User: The target is a STAS/SEC14 domain-containing protein from Maricaulis.

Target sequence: MPVILEAGSPASLLLVRFSGTLAPDGAAEDLARISEESAGYSALLADWREAEIALSTIEFMSLTDDWFRMPAARLKAAHIFHAERHKDQAMLFQTKGFLVGGQFRVFSEYGEARSWLDAWTGPRA

Starting nanobody: QVQLQESGGGLVQAGGSLRLSCAVSGITISNFFMYWYRQAPGKQRELVAIILTSGTPDYADSAKGRFTISRDNTKNTVYLQMDNLKPEDTAVYYCNAGNFVGPYWGQGTQVTVSS

The predicted pose of the binder on its target:
Amino acid sequence: MPVILEAGSPASLLLVRFSGTLAPDGAAEDLARISEESAGYSALLADWREAEIALSTIEFMSLTDDWFRMPAARLKAAHIFHAERHKDQAMLFQTKGFLVGGQFRVFSEYGEARSWLDAWTGPRA
Amino acid sequence: QVQLQESGGGLVQAGGSLRLSCAVSGITISNFFMYWYRQAPGKQRELVAIILTSGTPDYADSAKGRFTISRDNTKNTVYLQMDNLKPEDTAVYYCNAGNFVGPYWGQGTQVTVSS
Repeated sequence: MPVILEAGSPASLLLVRFSGTLAPDGAAEDLARISEESAGYSALLADWREAEIALSTIEFMSLTDDWFRMPAARLKAAHIFHAERHKDQAMLFQTKGFLVGGQFRVFSEYGEARSWLDAWTGPRA
Repeated sequence: QVQLQESGGGLVQAGGSLRLSCAVSGITISNFFMYWYRQAPGKQRELVAIILTSGTPDYADSAKGRFTISRDNTKNTVYLQMDNLKPEDTAVYYCNAGNFVGPYWGQGTQVTVSS
């Protein structure tokens, strides 16, 4: 699956854009590459809107479990899902993240995701 | 305010059946994905079944063919029908409601399957 990785503004932000099909056979490898590349960054913005998620409900939940076990999941992260095509995946992802207590949030709009990332100053406690 | 109350657990012989219920108040479950998790002593909590807002269910491999999740939005209640129970199914079963606002958990109900 094509995954585009680039430094954002500020350079401590990793931008991740998914395009193409996320399928069971390649998904874990794609996530492992993102986690490896996330070293040296303090925040992550992942844009899923152009992805076709070709996973069952349980397959997608298993993939999100794998993600939340990776080092990259400890970064402050905004995840952007398509409002209609990914409604179920966005809700599944958010629910799993609540269970593990990650520093993340799910959005359907780039501007809202970016505003949240830019406004967040870190945990006070 | 929000309360998820599981019931229907107990002691059952292997091969038997139980039906768990999760009565929910303080939220309307029609807007939530509903989950059953279980946790055996010394093990991590694991997903058993999910039912989406559409009514579409999905199951962990350990539950497929034996367990059935369902929802009754008019009673604000979720069910887990468990058939052909095995000693390995012994665990505390938790109801969970999830959406973008938050997860809500029940207190759990014990299921014990004797050989």

Expert: Every structure and outcome here reflects how a predictive model sees the interface, and none is a laboratory measurement.

User: Numbering each chain sequentially, what does the nanobody's phenylalanine 100 to arginine do?

Expert: It is computed to be unfavorable. Phe100, in CDR3, rests against the target's Ala90, Met91 and Gln94, whereas the arginine mutant cannot be placed reliably. A flexible, charged side chain probably suits this largely nonpolar patch poorly.

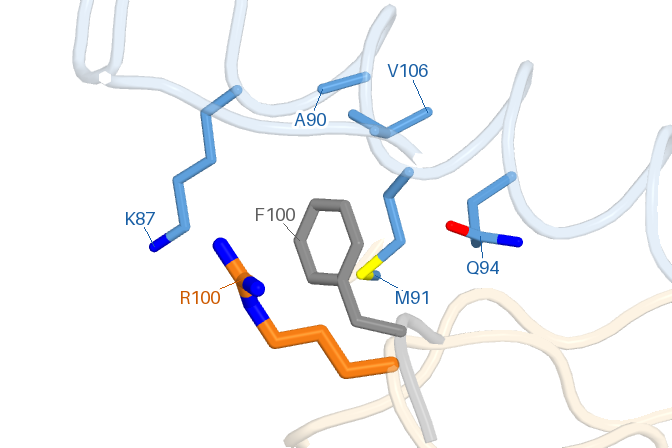
Phenylalanine 100 to arginine, overlaid on the baseline pose, with the old side chain gray, the new one orange and target residues, including Ala90, Met91 and Gln94, blue. Only one of the repeated predictions is pictured each time, with dashes for its possible hydrogen bonds; the text counts only contacts that most of the models share.

User: And tyrosine 35 to histidine, in CDR1?

Expert: The calculation disfavors it. Tyr35 lies against the target's Met61 and Thr95, and with histidine the binding pose becomes uncertain. The smaller, more polar ring may cover the methionine less well.

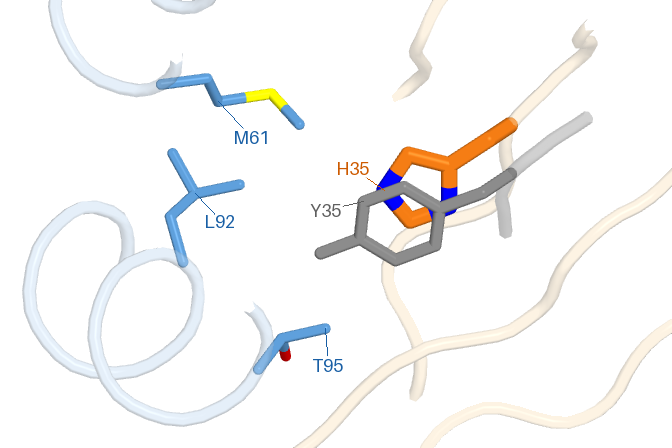
Tyrosine 35 to histidine, beside target Met61, Leu92 and Thr95.

User: What about tyrosine 35 to phenylalanine with valine 101 to glutamate?

Expert: This pair is favored by the calculation and becomes the baseline. Phe35 keeps target Met61 and trades Thr95 for Leu92, fitting company for a nonpolar ring. CDR3 position 101 only grazes target Phe98, before and after. Since the substitutions come together, neither can take the credit.

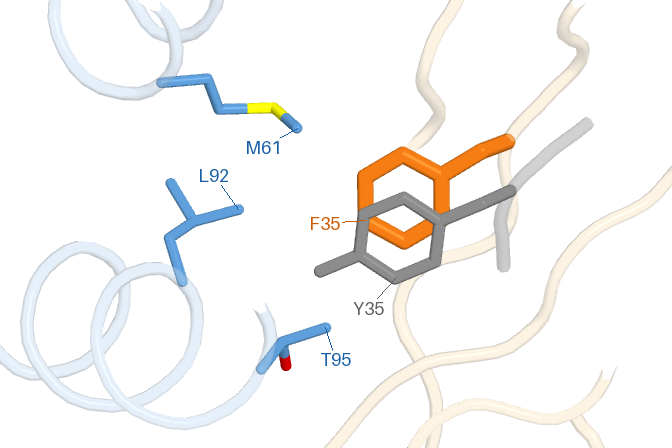
Tyrosine 35 to phenylalanine, with target Met61, Leu92 and Thr95.

User: How does phenylalanine 100 to tyrosine fare alongside glycine 102 to threonine?

Expert: That mutant is computed to be strongly unfavorable. In the baseline, Phe100 covers target Ala90, Met91 and Gln94, and Gly102 brushes target Phe98; the mutant has no dependable pose. The added hydroxyl, the branched threonine or both could disturb CDR3.

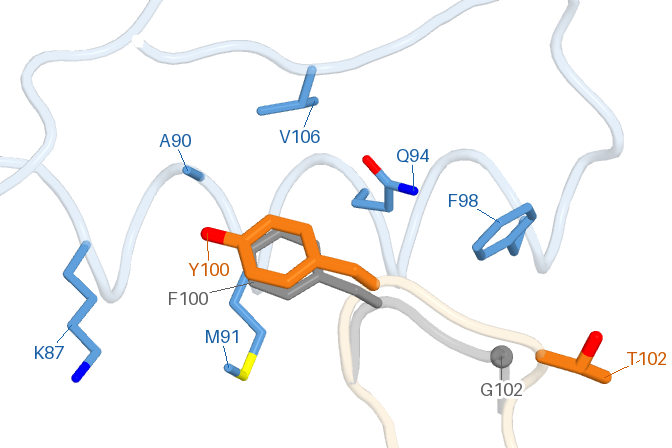
Phenylalanine 100 to tyrosine and glycine 102 to threonine, near target Ala90, Met91, Gln94 and Phe98.

User: Suppose phenylalanine 100 goes to methionine.

Expert: The calculation strongly disfavors it. The ring's packing on target Ala90, Met91 and Gln94 gives way to an uncertain complex. Methionine is hydrophobic too, so the site seems to need a flat, rigid shape as well.

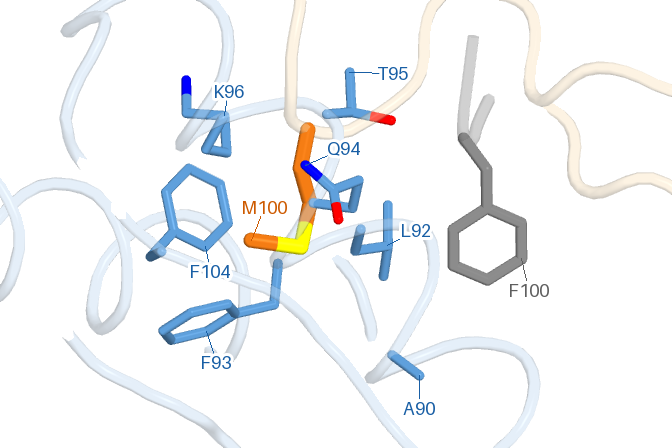
Phenylalanine 100 to methionine, overlaid on the baseline pose near target Ala90, Gln94 and Thr95.

User: What happens with proline 103 to alanine, in CDR3?

Expert: It is computed to be strongly favorable, and Ala103 joins the baseline. Both residues touch the target's Phe98 and Leu99, and the nanobody's Phe35 actually loses target Met61, so the contacts don't explain the gain. Removing proline's backbone constraint may let the loop settle better.

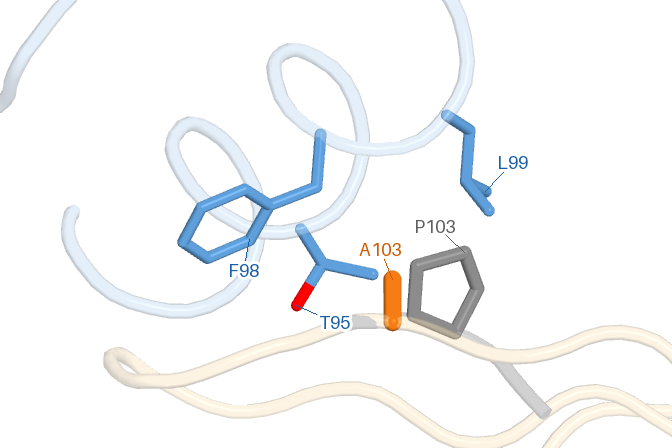
Proline 103 to alanine, with target Thr95, Phe98 and Leu99.

User: And phenylalanine 33 to tryptophan, in CDR1?

Expert: This substitution is heavily disfavored by the calculation. Either ring meets target Asp88, Met91 and Leu92, so no lost contact accounts for it. The larger indole may fit the space awkwardly.

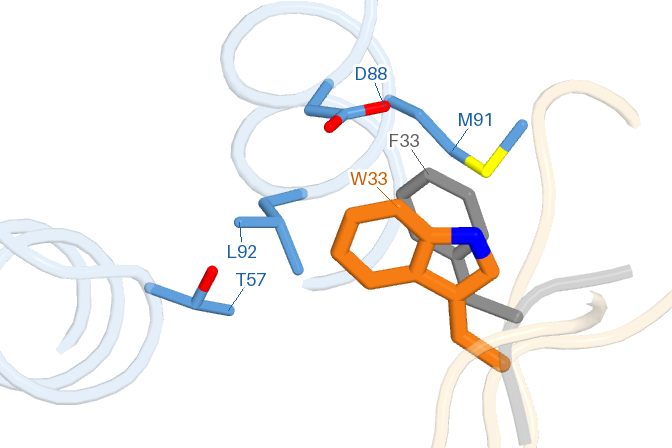
Phenylalanine 33 to tryptophan, facing target Asp88, Met91 and Leu92.

User: What does phenylalanine 100 to isoleucine give?

Expert: A mutant computed to be very unfavorable. Ile100 retains target Met91 and Gln94 but misses Ala90. A shorter, branched side chain apparently cannot span the surface that the ring covers.

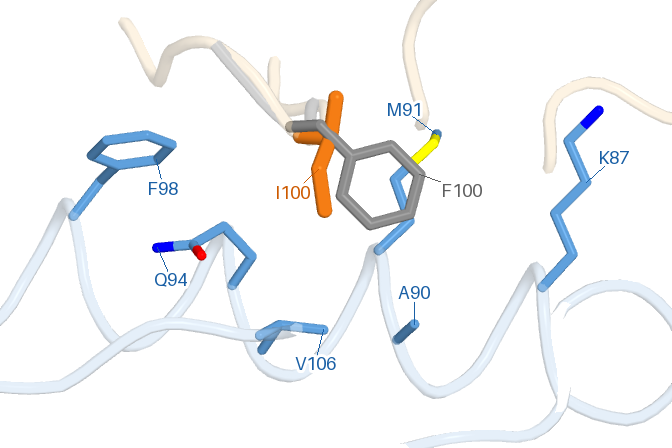
Phenylalanine 100 to isoleucine, near target Ala90, Met91 and Gln94.

User: What if phenylalanine 35 goes back to tyrosine?

Expert: That is computed to be about neutral, so Phe35 stays. In this baseline Phe35 contacts target Leu92 and Thr95; tyrosine keeps these and adds Met61. The hydroxyl seems to matter little here, which cautions against crediting its removal for the earlier pair's gain.

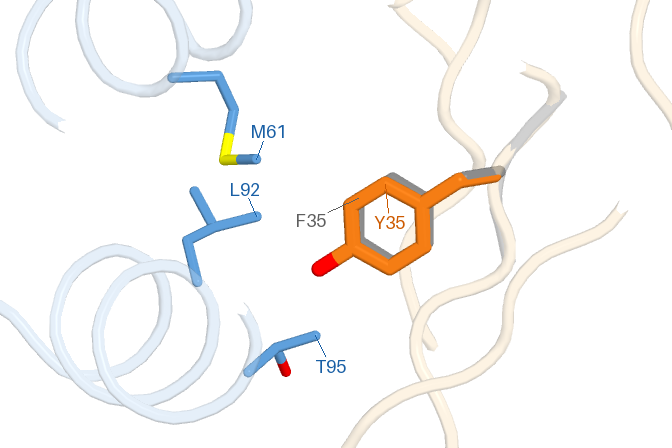
Phenylalanine 35 to tyrosine, beside target Met61, Leu92 and Thr95.

User: How about asparagine 96 to isoleucine, at the start of CDR3?

Expert: The calculation is essentially indifferent, and Asn96 remains. Both side chains lean on target Leu99. Isoleucine looks the more natural partner for leucine, but it reaches nothing new.

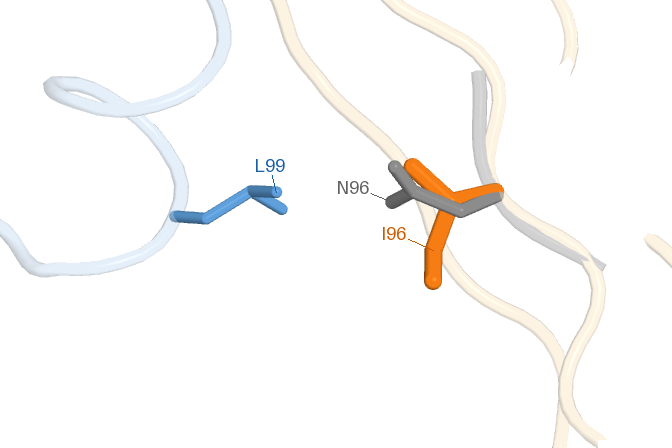
Asparagine 96 to isoleucine, next to target Leu99.

User: And the nanobody's glycine 98 to phenylalanine?

Expert: It is computed to be strongly unfavorable. This CDR3 glycine skims target Met91 and Thr95, while the new ring presses on Thr95 and Leu99. The nanobody's Ala103 then loses target Phe98 and Leu99, and its Phe35 shifts from Thr95 to Met61. The bulk probably displaces neighboring packing.

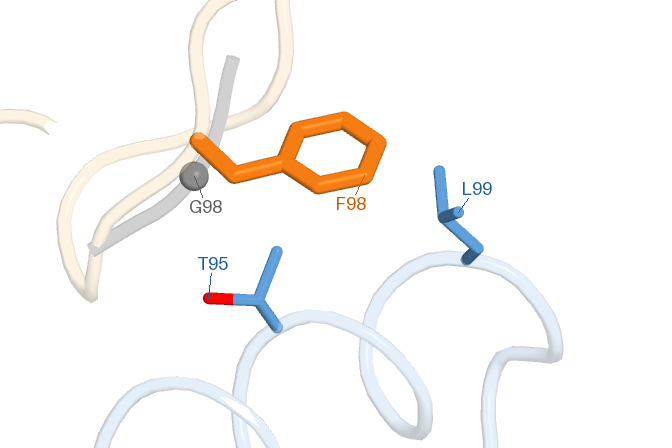
Glycine 98 to phenylalanine, with target Thr95 and Leu99.

User: What comes of leucine 52 to tyrosine, in CDR2, plus phenylalanine 100 to leucine?

Expert: The calculation strongly disfavors the combination. Leu52 hardly reaches target Thr57 and Asp88, whereas Tyr52 packs against Thr57 and hydrogen-bonds to it. However, the nanobody's Asp58 loses its hydrogen bonds to the target backbone at Thr57 and Ile58, and its Asn99 leaves target Met91. Leu100 keeps Met91 and Gln94 but, like isoleucine, misses Ala90. Either substitution could be responsible.

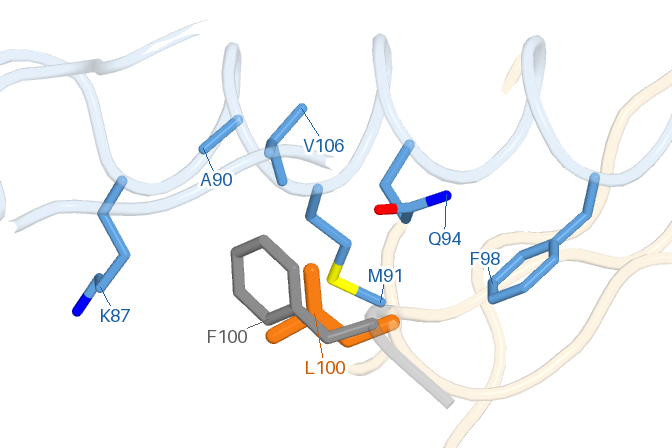
Phenylalanine 100 to leucine, near target Ala90, Met91 and Gln94.

User: What about glycine 98 to aspartate?

Expert: This is computed to be highly unfavorable. Where glycine fits close to target Met91 and Thr95, aspartate leaves the complex without a trustworthy pose. Burying a charge could be costly, and the phenylalanine result suggests there is little room for a side chain anyway.

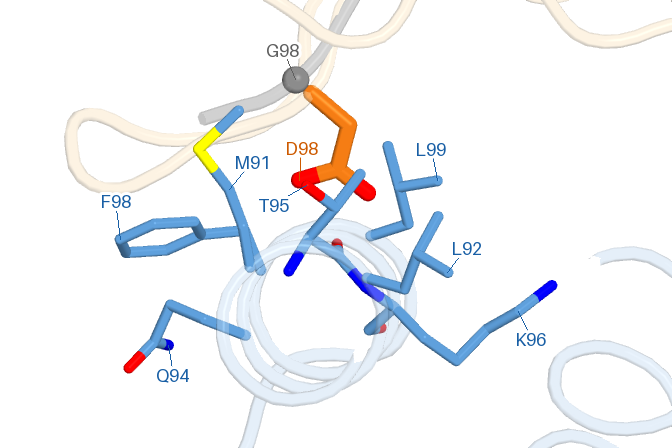
Glycine 98 to aspartate, overlaid on the baseline pose near target Met91, Thr95 and Leu99.

User: And phenylalanine 33 to histidine?

Expert: Histidine is favored by the calculation and enters the baseline. It preserves the packing on target Asp88, Met91 and Leu92 and adds a hydrogen bond to the Asp88 backbone. The nanobody's Leu52 also gains packing on Asp88, and its Phe100 reaches target Val106. A compact ring with a polar nitrogen seems to suit this partly polar spot better than bulky tryptophan.

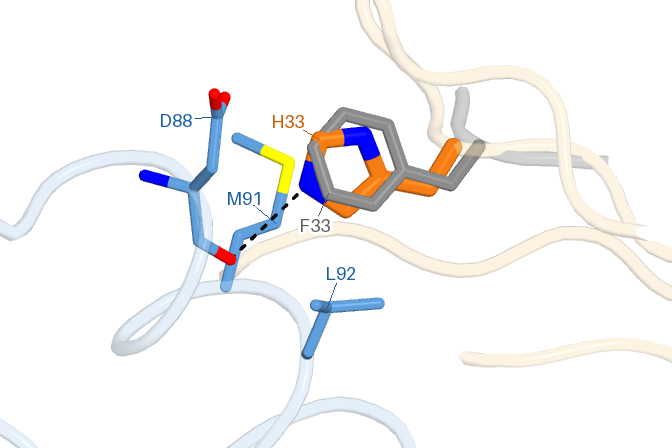
Phenylalanine 33 to histidine, facing target Asp88, Met91 and Leu92.

User: What does glycine 102 to alanine do?

Expert: It is computed to be roughly neutral, so Gly102 is kept. Both residues just brush target Phe98. The nanobody's Phe100 loses target Gln94, at no evident cost.

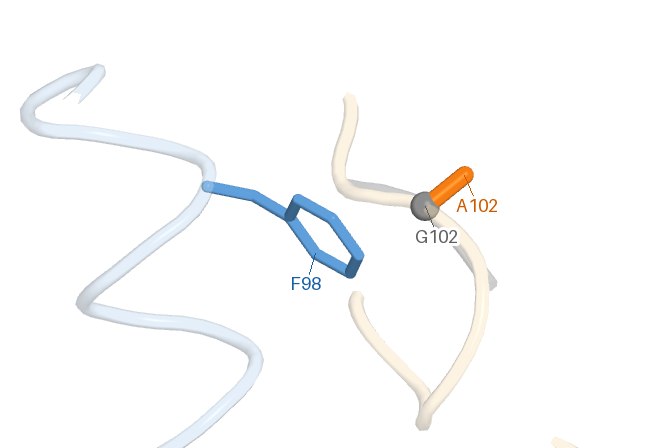
Glycine 102 to alanine, beside target Phe98.

User: And phenylalanine 35 to asparagine?

Expert: The calculation disfavors this mutant. Phe35 now sits against target Met61, Leu92 and Thr95, but Asn35 makes no lasting contact. The nanobody's His33 picks up packing and a hydrogen bond with Thr95, apparently too little to compensate. As with histidine at 35, a smaller polar residue seems a poor substitute for a benzene ring.

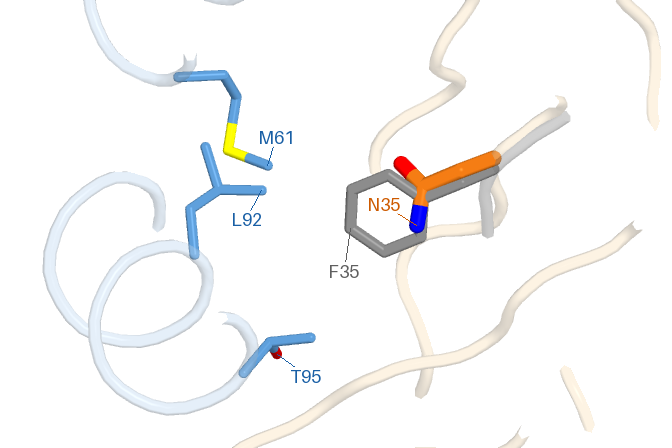
Phenylalanine 35 to asparagine, with target Met61, Leu92 and Thr95.

User: How does glycine 102 to isoleucine fare?

Expert: It is computed to be unfavorable. Ile102 still only grazes target Phe98, and the nanobody's Phe100 loses target Gln94. Alanine loses that contact without penalty, so the contacts don't explain the difference. A bulky, branched residue may strain the loop, which would also fit the mutant containing Thr102.

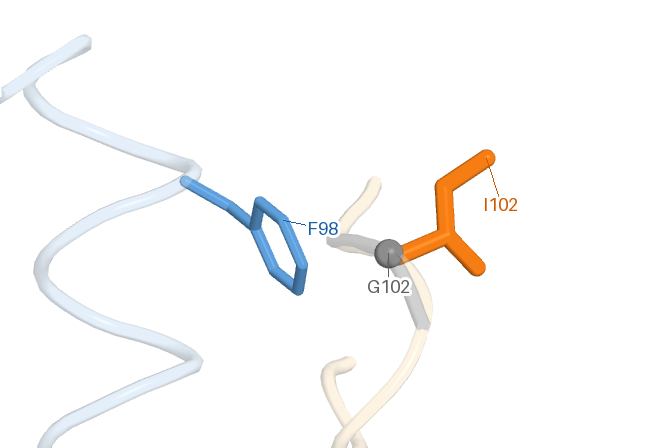
Glycine 102 to isoleucine, beside target Phe98.

User: Which design comes out best overall?

Expert: The baseline carrying His33, Phe35, Glu101 and Ala103. The calculation strongly favors it over the starting nanobody and models its interface with confidence.

Final sequence: QVQLQESGGGLVQAGGSLRLSCAVSGITISNFHMFWYRQAPGKQRELVAIILTSGTPDYADSAKGRFTISRDNTKNTVYLQMDNLKPEDTAVYYCNAGNFEGAYWGQGTQVTVSS

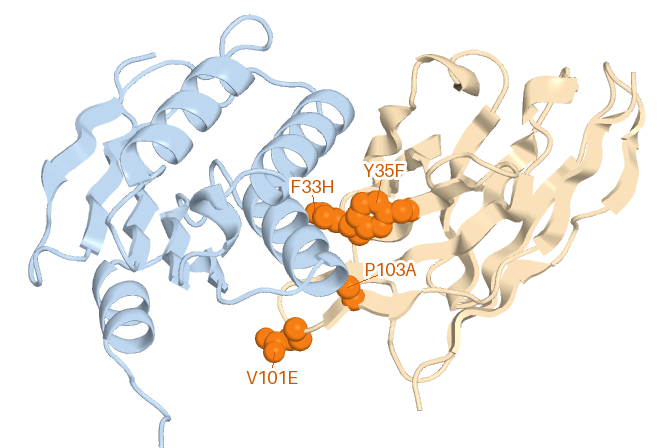
The whole final complex, with the target pale blue, the nanobody pale orange and the side chains that differ from the start as orange spheres.

User: What does this target want from a binder?

Expert: The predictions favor close packing on a largely nonpolar helical surface, supported by backbone hydrogen bonds. They prefer phenylalanine at nanobody position 100, over target Ala90, Met91, Gln94 and Val106, and phenylalanine or tyrosine at 35, over target Met61, Leu92 and Thr95. At 33 they favor histidine, which both packs and bonds to the target's Asp88 backbone.

In the rest of CDR3, the preference is for glycine at 98, glycine or alanine at 102, and alanine over proline at 103, against target Phe98 and Leu99.

The modelled interface also includes nanobody residues never varied here. Leu47, Ile50 and Asp58 cover the region of target Thr57, Ile58 and Met61, with Asp58 bonding to the backbone. Asn99 meets target Met91 and Thr95, and Trp105 rests on target Leu99.

The predictions argue against replacing Phe100, tryptophan at 33, smaller polar residues at 35, bulk or charge at 98, and a large branched side chain at 102.